User: The target is proteasome lid subunit RPN8/RPN11 from Zymomonas, or possibly one domain of it. Where does this 94-residue minibinder sit on it?

Target: MTFTNGIPPSDKEGKKLFVSPSFLEKILKASHSSPDKEICGLLIGKRESVIEIMPMQNKAAYPERFFEISAADLIKSHRRVRQRQLSIIGHYHSHPSGSCRPSPRDAALAHEGQYWIIAASNKIEGWYAGKNGTVEGIFHPCRLVVE

Starting binder: SEEELREQIVEATMYLMHVLLKLDRGNMDLEEVKAALKNGEGDREENIRFLKEIIKNLPKDRKDLKKVLEWLMKNDPELGMTPEDAQEYVDEQN

Computed backbone of the complex, before any changes:
Amino acid sequence: MTFTNGIPPSDKEGKKLFVSPSFLEKILKASHSSPDKEICGLLIGKRESVIEIMPMQNKAAYPERFFEISAADLIKSHRRVRQRQLSIIGHYHSHPSGSCRPSPRDAALAHEGQYWIIAASNKIEGWYAGKNGTVEGIFHPCRLVVE
Amino acid sequence: SEEELREQIVEATMYLMHVLLKLDRGNMDLEEVKAALKNGEGDREENIRFLKEIIKNLPKDRKDLKKVLEWLMKNDPELGMTPEDAQEYVDEQN
């Protein structure tokens, strides 16, 4: 199974994220197993490389449209991965609506420097939160480099 | 309202992720974080101390998130904090 974000390379300002095909397969399988509710999890890595994914329980009251990762899970995960010199570099979630495009609500939650992976239907796309993003002002398309 | 509080919790949690990344990249006072984690009195006390260090380093324009994080420490049993411990922490910040 070959995964790409479907976004052609931009100029030298394009963002990329290295991620194992097995991680993308796990995210897509979780999304398919939950067609009516958002799934979510953490991207664990260093710089622009995902070393591990950590599925998280979506704590949202209305998971059909929202995701929520608890502060307790976030803190516990950070303490664990810090011992391995790794960081929480972003998160992933799914859109039961079928669109991998970040919404205005996603933009309200976004902070500079984080990677976002969004799965929907049979598609999976990467985004990077940064100034002057082409989507919602804060998201830049991010090429998922599968090697 | 309950819905507003839920949204603020999600916002605070996403901001917490941002702060943790800044700490890992060396953009925050790592020694304060290390001291809190190293000198904790167990998982519950370590979580409380870690959150206190993060709150101390919040930008001034995010005081709304400080209150939500303090509320989480007081009311989220998964953080390993009792309501009494959370109230003590809130009292110390004022």
């Amino acid at each position: 199974m070959t995964f790409t974000n479907g976004i052609p390379p931009s100029d030298k300002e394009g963002k990329k994220l290295f991620v194992s095909p097995s991680f993308l397969e796990k995210i897509l399988k979780a999304s398919h197993s939950s067609p009516d509710k958002e799934i979510c999890g953490l991207l664990i890595g260093k710089r622009e490389s995902v070393i591990e994914i950590m599925p998280m329980q979506n704590k949202a009251a209305y998971p059909e449209r929202f995701f929520e990762i608890s502060a307790a899970d976030l803190i516990k995960s950070h303490r664990r991965v810090r011992q391995r010199q790794l960081s929480i570099i972003g998160h992933y979630h799914s859109h039961p609506s079928g669109s991998c495009r970040p919404s205005p609500r996603d933009a309200a939650l976004a902070h500079e420097g984080q990677y976002w992976i969004i799965a929907a239907s049979n598609k999976i796309e990467g985004w990077y939160a940064g100034k002057n993003g082409t989507v919602e002002g804060i998201f830049h398309p991010c090429r998922l480099v599968v090697e | 309202s309950e819905e507003e509080l839920r949204e603020q919790i999600v916002e605070a949690t996403m901001y917490l992720m941002h702060v943790l990344l800044k700490l890992d990249r060396g953009n925050m006072d790592l020694e304060e974080v290390k001291a809190a984690l190293k000198n904790g009195e167990g998982d519950r006390e370590e979580n409380i101390r870690f959150l206190k260090e993060i709150i101390k380093n919040l930008p001034k324009d995010r005081k709304d998130l400080k209150k939500v994080l303090e509320w989480l420490m007081k009311n989220d049993p998964e953080l390993g904090m009792t309501p009494e411990d959370a109230q003590e922490y809130v009292d110390e910040q004022n």

Model: Its first helix lies across a largely hydrophobic patch that includes target F67, L74, I75, I88 and L109, bordered by polar residues such as E68, H78 and R105. All structures and outcomes here are computed rather than measured, so real binding may differ. Each round mutates the template, the best binder so far.

User: What does R6V+D76L do?

Model: It is predicted to impair binding. Binder R6, in the first helix, forms a salt bridge with target E68 and a hydrogen bond to the K59 backbone, neither of which a valine side chain can make. Binder D76 is a loop residue without a steady partner. The variant cannot be placed reliably, so blaming the lost arginine is an inference.

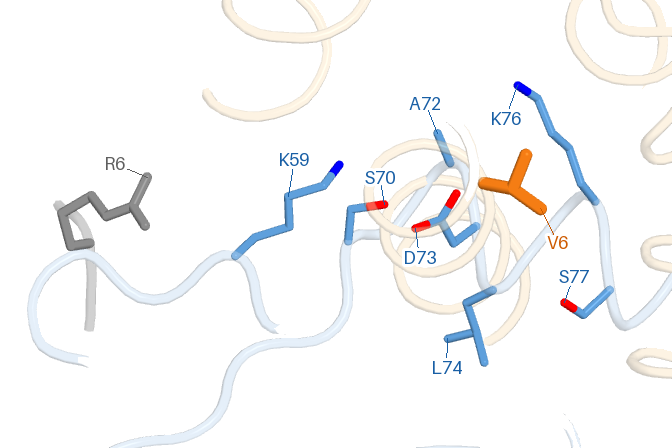
R6V with target residues including K59, S70 and D73, showing the old side chain in gray, the new in orange and the target's in blue. Here and below, any dashes link polar atoms that lie close in one sampled model; a bond that most other predictions lack is treated as absent in the text.

User: And T13I+N47E?

Model: Computed binding goes down. Binder T13, in the first helix, grazes target I69, S70, A71 and L74, while N47, in the second, brushes target I75 and R79. The new geometry is uncertain, and the two effects cannot be separated.

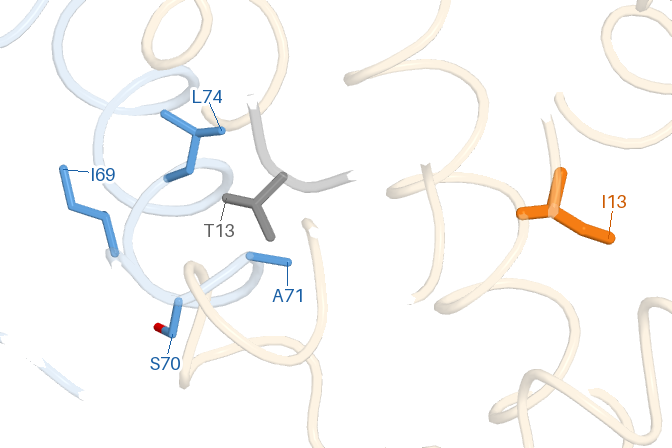
T13I with target I69, S70, A71 and L74.

User: What about D76K?

Model: It underperforms in silico. The charge reverses at a loop position with no lasting target contact, so the contacts offer no explanation.

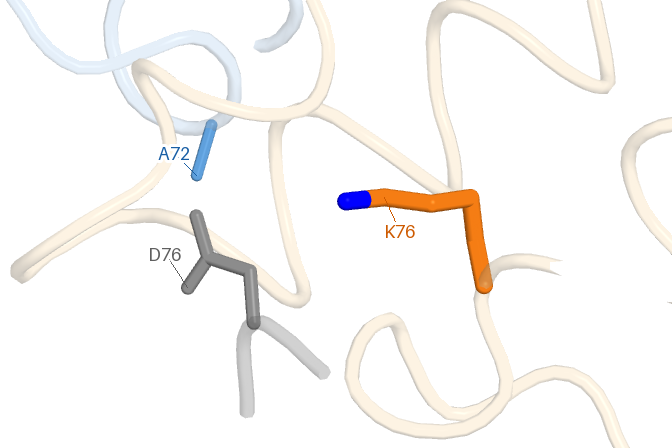
D76K with target A72.

User: How does E11Y+T13A fare?

Model: The pair is expected to reduce affinity. Binder E11 only skims target L109. Tyrosine adds bulk there, while alanine strips position 13 of its hydroxyl and a methyl group. Either could matter, but no dependable arrangement emerges to show which.

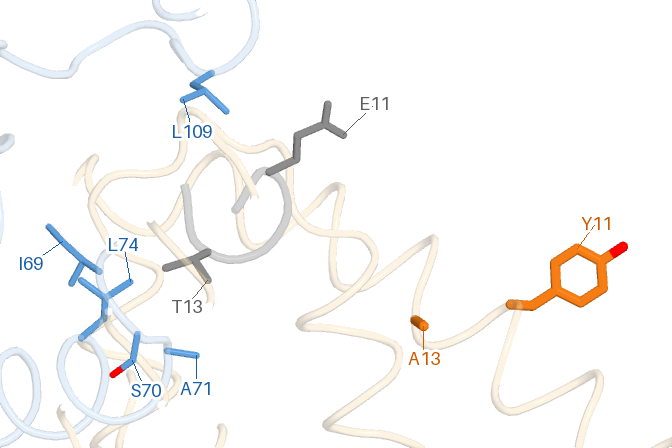
E11Y+T13A with target I69, S70, A71, L74 and L109.

User: What happens with M17T+D24Y?

Model: It is computed to be unfavorable. Binder M17 nestles against target L74, I88, G90 and Q114, and binder D24 hydrogen-bonds to target H78 and S87. Short, polar threonine probably underfills methionine's space, and tyrosine may be too large to reproduce aspartate's bonds.

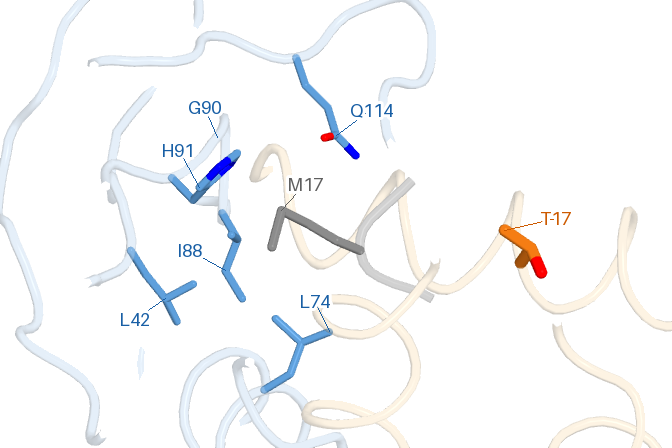
M17T with target residues including L74, I88, G90 and Q114.

User: And D24M alone?

Model: Predicted binding drops. Methionine cannot replace the carboxylate's hydrogen bonds to target H78 and S87. That suggests those bonds matter, although the variant's placement is unresolved.

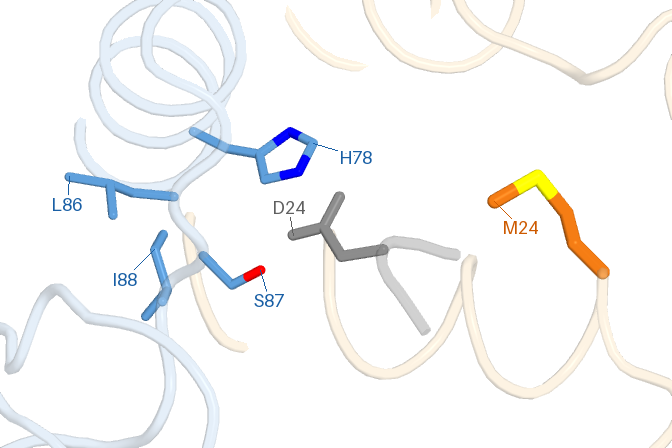
D24M with target H78, L86, S87 and I88.

User: What about L21I+D24A?

Model: This underperforms the template in silico. Binder L21 rests on target I89, and isoleucine branches closer to the backbone, which may disturb that fit. Alanine removes the carboxylate at 24, a plausible cost shared with the tyrosine and methionine variants.

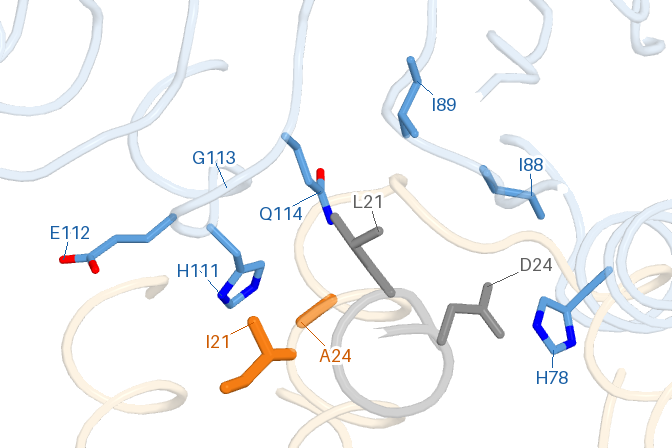
L21I+D24A with target residues including H78, I88, I89 and Q114.

User: How does R6L do?

Model: It is expected to reduce affinity. Leucine suits a helix but offers no charge for target E68 and no side-chain donor for the K59 backbone. As a single mutation, it strengthens the inference that arginine's polar contacts matter.

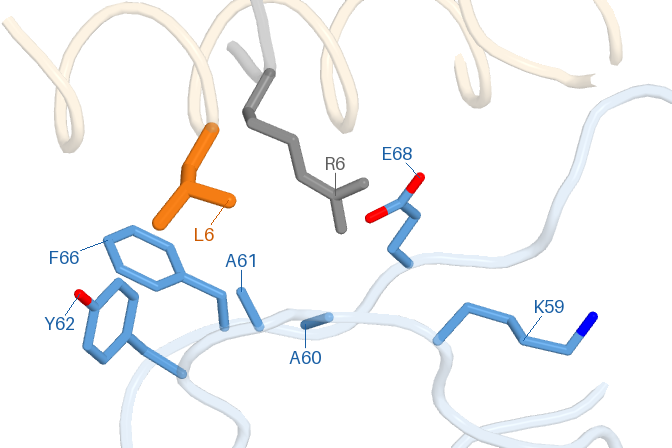
R6L with target residues including K59, A61 and E68.

User: And I9N+H18E?

Model: Computed binding falls. Binder I9 lightly touches target E68, while binder H18 lies against target H111 and hydrogen-bonds to the E112 backbone. Asparagine may weaken the first helix, and glutamate replaces a ring with a negative charge near an acidic residue. Neither effect is isolated.

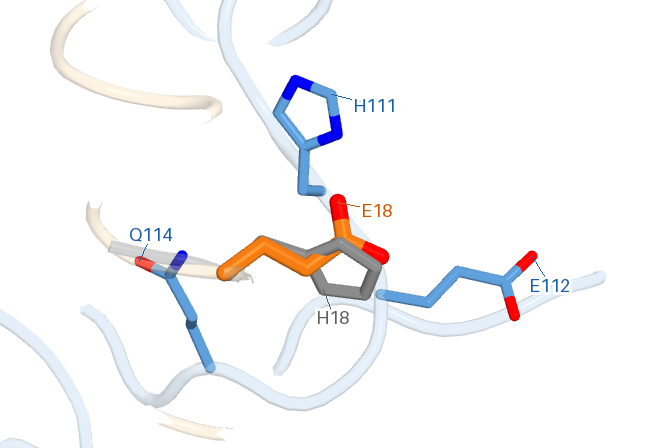
H18E with target H111, E112 and Q114.

User: What does T13Y do?

Model: It is predicted to impair binding. Threonine already reaches the target surface around I69 and A71, so an aromatic ring may not fit, though no trustworthy model of the complex confirms crowding.

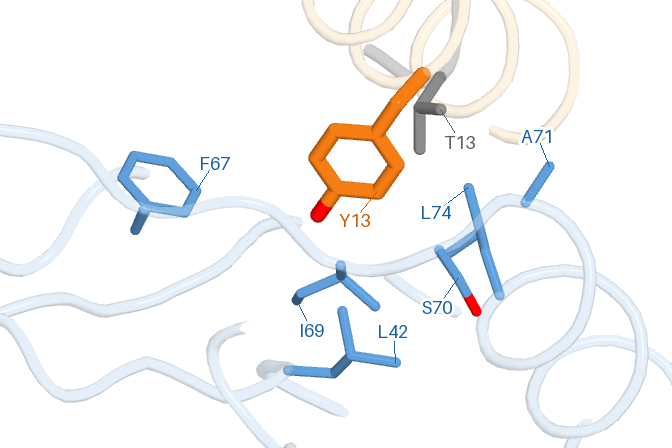
T13Y with target L42, F67, I69, S70, A71 and L74.

User: What about L20Y?

Model: The swap is computed to be unfavorable. Binder L20 sits against target L74 and H78. A longer, flat side chain with a polar tip presumably matches that helix surface less well.

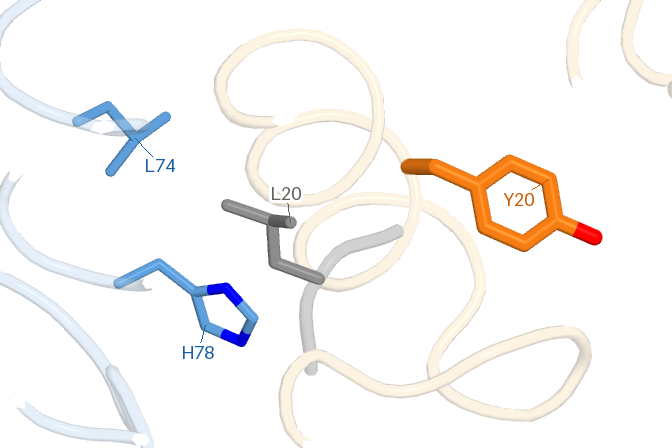
L20Y with target L74 and H78.

User: And E78Y?

Model: Computed binding goes down. Binder loop residue E78 forms a salt bridge with target K59 but also lies near the like-charged D73. Tyrosine removes both attraction and repulsion, and the attraction may be worth more.

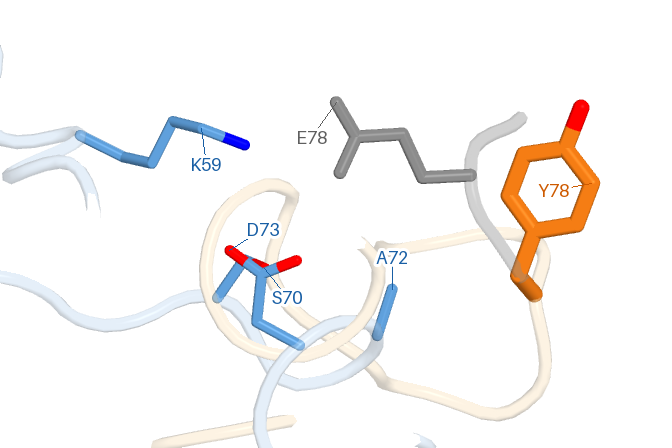
E78Y with target K59, S70, A72 and D73.

User: How does T13L+N47W fare?

Model: It underperforms in silico. Both mutations add hydrophobic bulk at glancing contacts, near target A71 and I75 respectively, and leave the binder's position uncertain. Variants with isoleucine, alanine, tyrosine or leucine at 13 all fall short, hinting that threonine's size and polarity suit the spot, but only tyrosine appears alone.

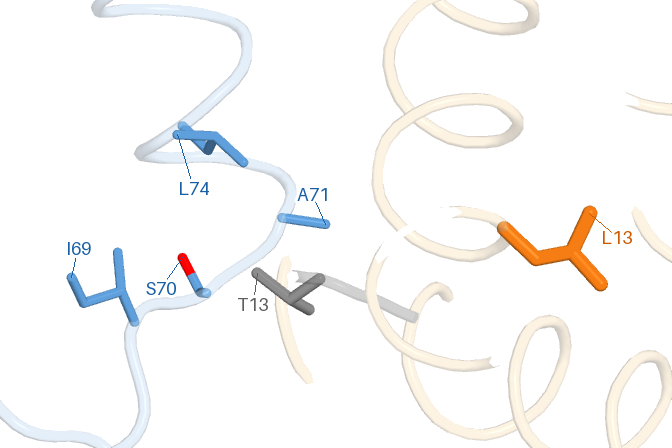
T13L with target I69, S70, A71 and L74.

User: What happens with K22Q?

Model: Computed binding goes up sharply, and this becomes the template. Neither lysine nor glutamine at this first-helix position steadily contacts the target. Elsewhere, binder E78 gains a hydrogen bond to target S70, binder L16 loses contact with target L74 and I75, and binder M17 parts from target Q114. Removing the charge may act indirectly, but these contacts do not explain so large a gain.

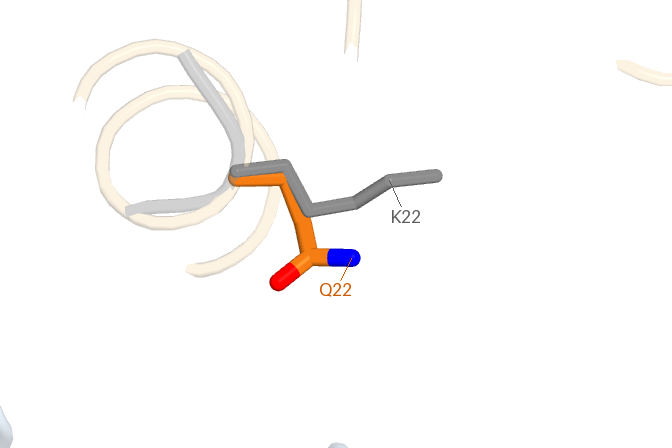
K22Q, with no target residue close enough to draw.

User: What about D61F?

Model: It is predicted to impair binding greatly, so the K22Q template stays. Position 61, in the second helix, has no steady target partner before or after. Binder L16 and L21 gain packing, and D24 gains a salt bridge with target R82. However, binder D43 and E46 let go of target R79, and the bond to target S70 disappears. Those losses may outweigh the gains.

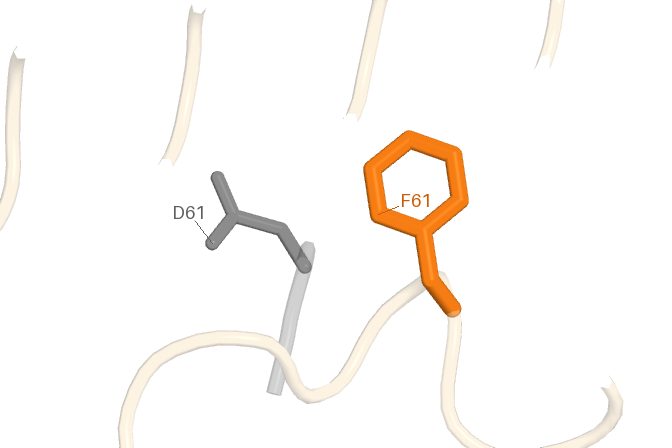
D61F, with no target residue within drawing range.

User: And D29N+N57G?

Model: The pair is expected to reduce affinity substantially and is not kept. Neither position holds the target, before or after. Target R79 gains a hydrogen bond with binder N47 but loses its salt bridge with binder D43 and its packing with E46. Glycine may loosen the second helix, though the lost charge at 29 in the first could also contribute.

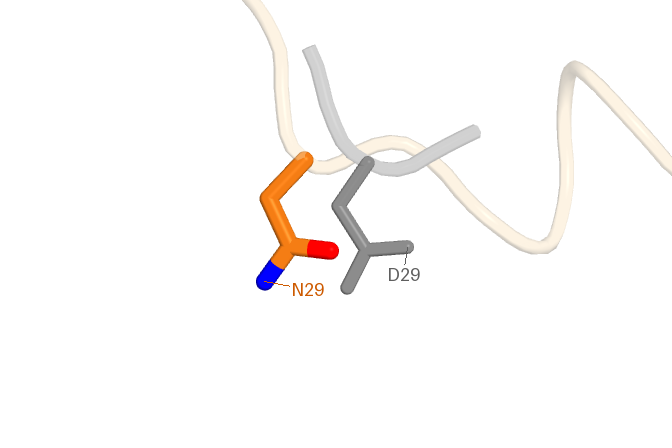
D29N, with no target residue near enough to show.

User: What does M28E+D61F do?

Model: It is predicted to improve binding, and both mutations join the template. Binder M28 has no steady partner, whereas E28 lies against target K46 and forms a salt bridge with R82, a natural fit for an acid among basic residues. Binder F61 still makes no lasting contact.

The binder also shifts. Its L16 regains target L74 and I75, and its H18 bonds to the target E112 backbone, while its L20 leaves target L74 and its D43 and E46 leave target R79. Since D61F alone is strongly unfavorable in silico, M28E probably drives the gain, though it never appears without F61.

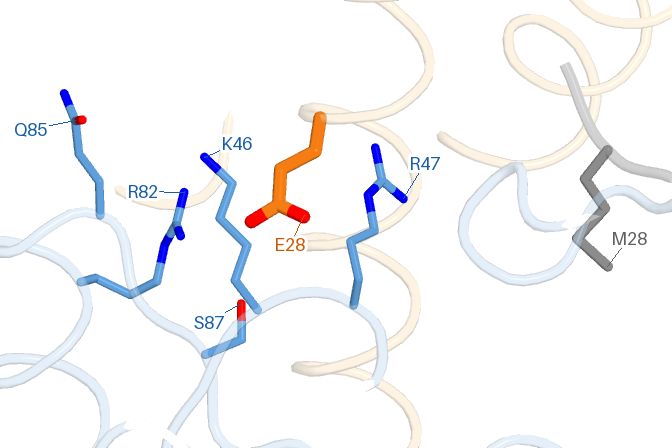
M28E with target K46, R47, R82, Q85 and S87.

User: Which design is best overall?

Model: K22Q+M28E+D61F, which far outperforms the start in silico and has a confidently predicted interface.

Final binder: SEEELREQIVEATMYLMHVLLQLDRGNEDLEEVKAALKNGEGDREENIRFLKEIIKNLPKFRKDLKKVLEWLMKNDPELGMTPEDAQEYVDEQN

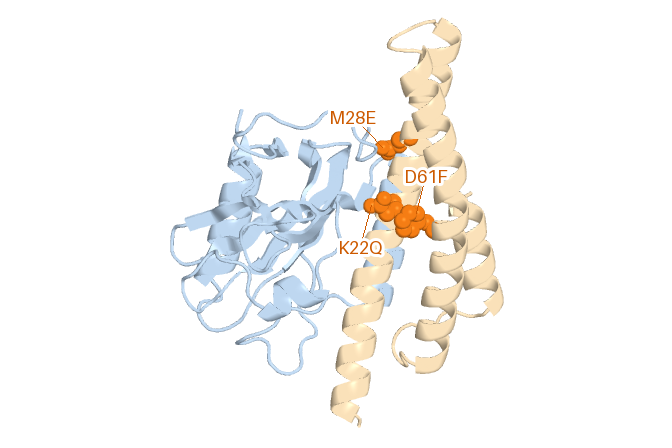
The whole final complex, with the target pale blue, the binder pale orange and the side chains of K22Q+M28E+D61F as orange spheres.

User: What does this target want from a binder?

Model: The predictions favor a helix with a hydrophobic middle. Binder V10 and M14 cover target L109, binder L16 and M17 meet target L74, and binder L20 and L21 rest on target H78 and I89 respectively. Small T13 fits against target A71, and the binder's Y15 and H18 rings meet target H111.

Around that core, they favor complementary charges. At one end, binder R6 pairs with target E68, and binder E7 with target R105. At the other, binder D24 bonds to target H78 and S87, binder D24 and E28 engage target R82, and binder D29 and E32 engage target R47. The third helix adds Y89 and E92 against target R79. Glutamine is preferred to lysine at binder position 22, for unclear reasons.

The predictions discourage trading the charges at binder 6, 24 or 78 for hydrophobic or aromatic side chains, putting tyrosine at 13 or 20, and assuming that positions outside the interface are free to change.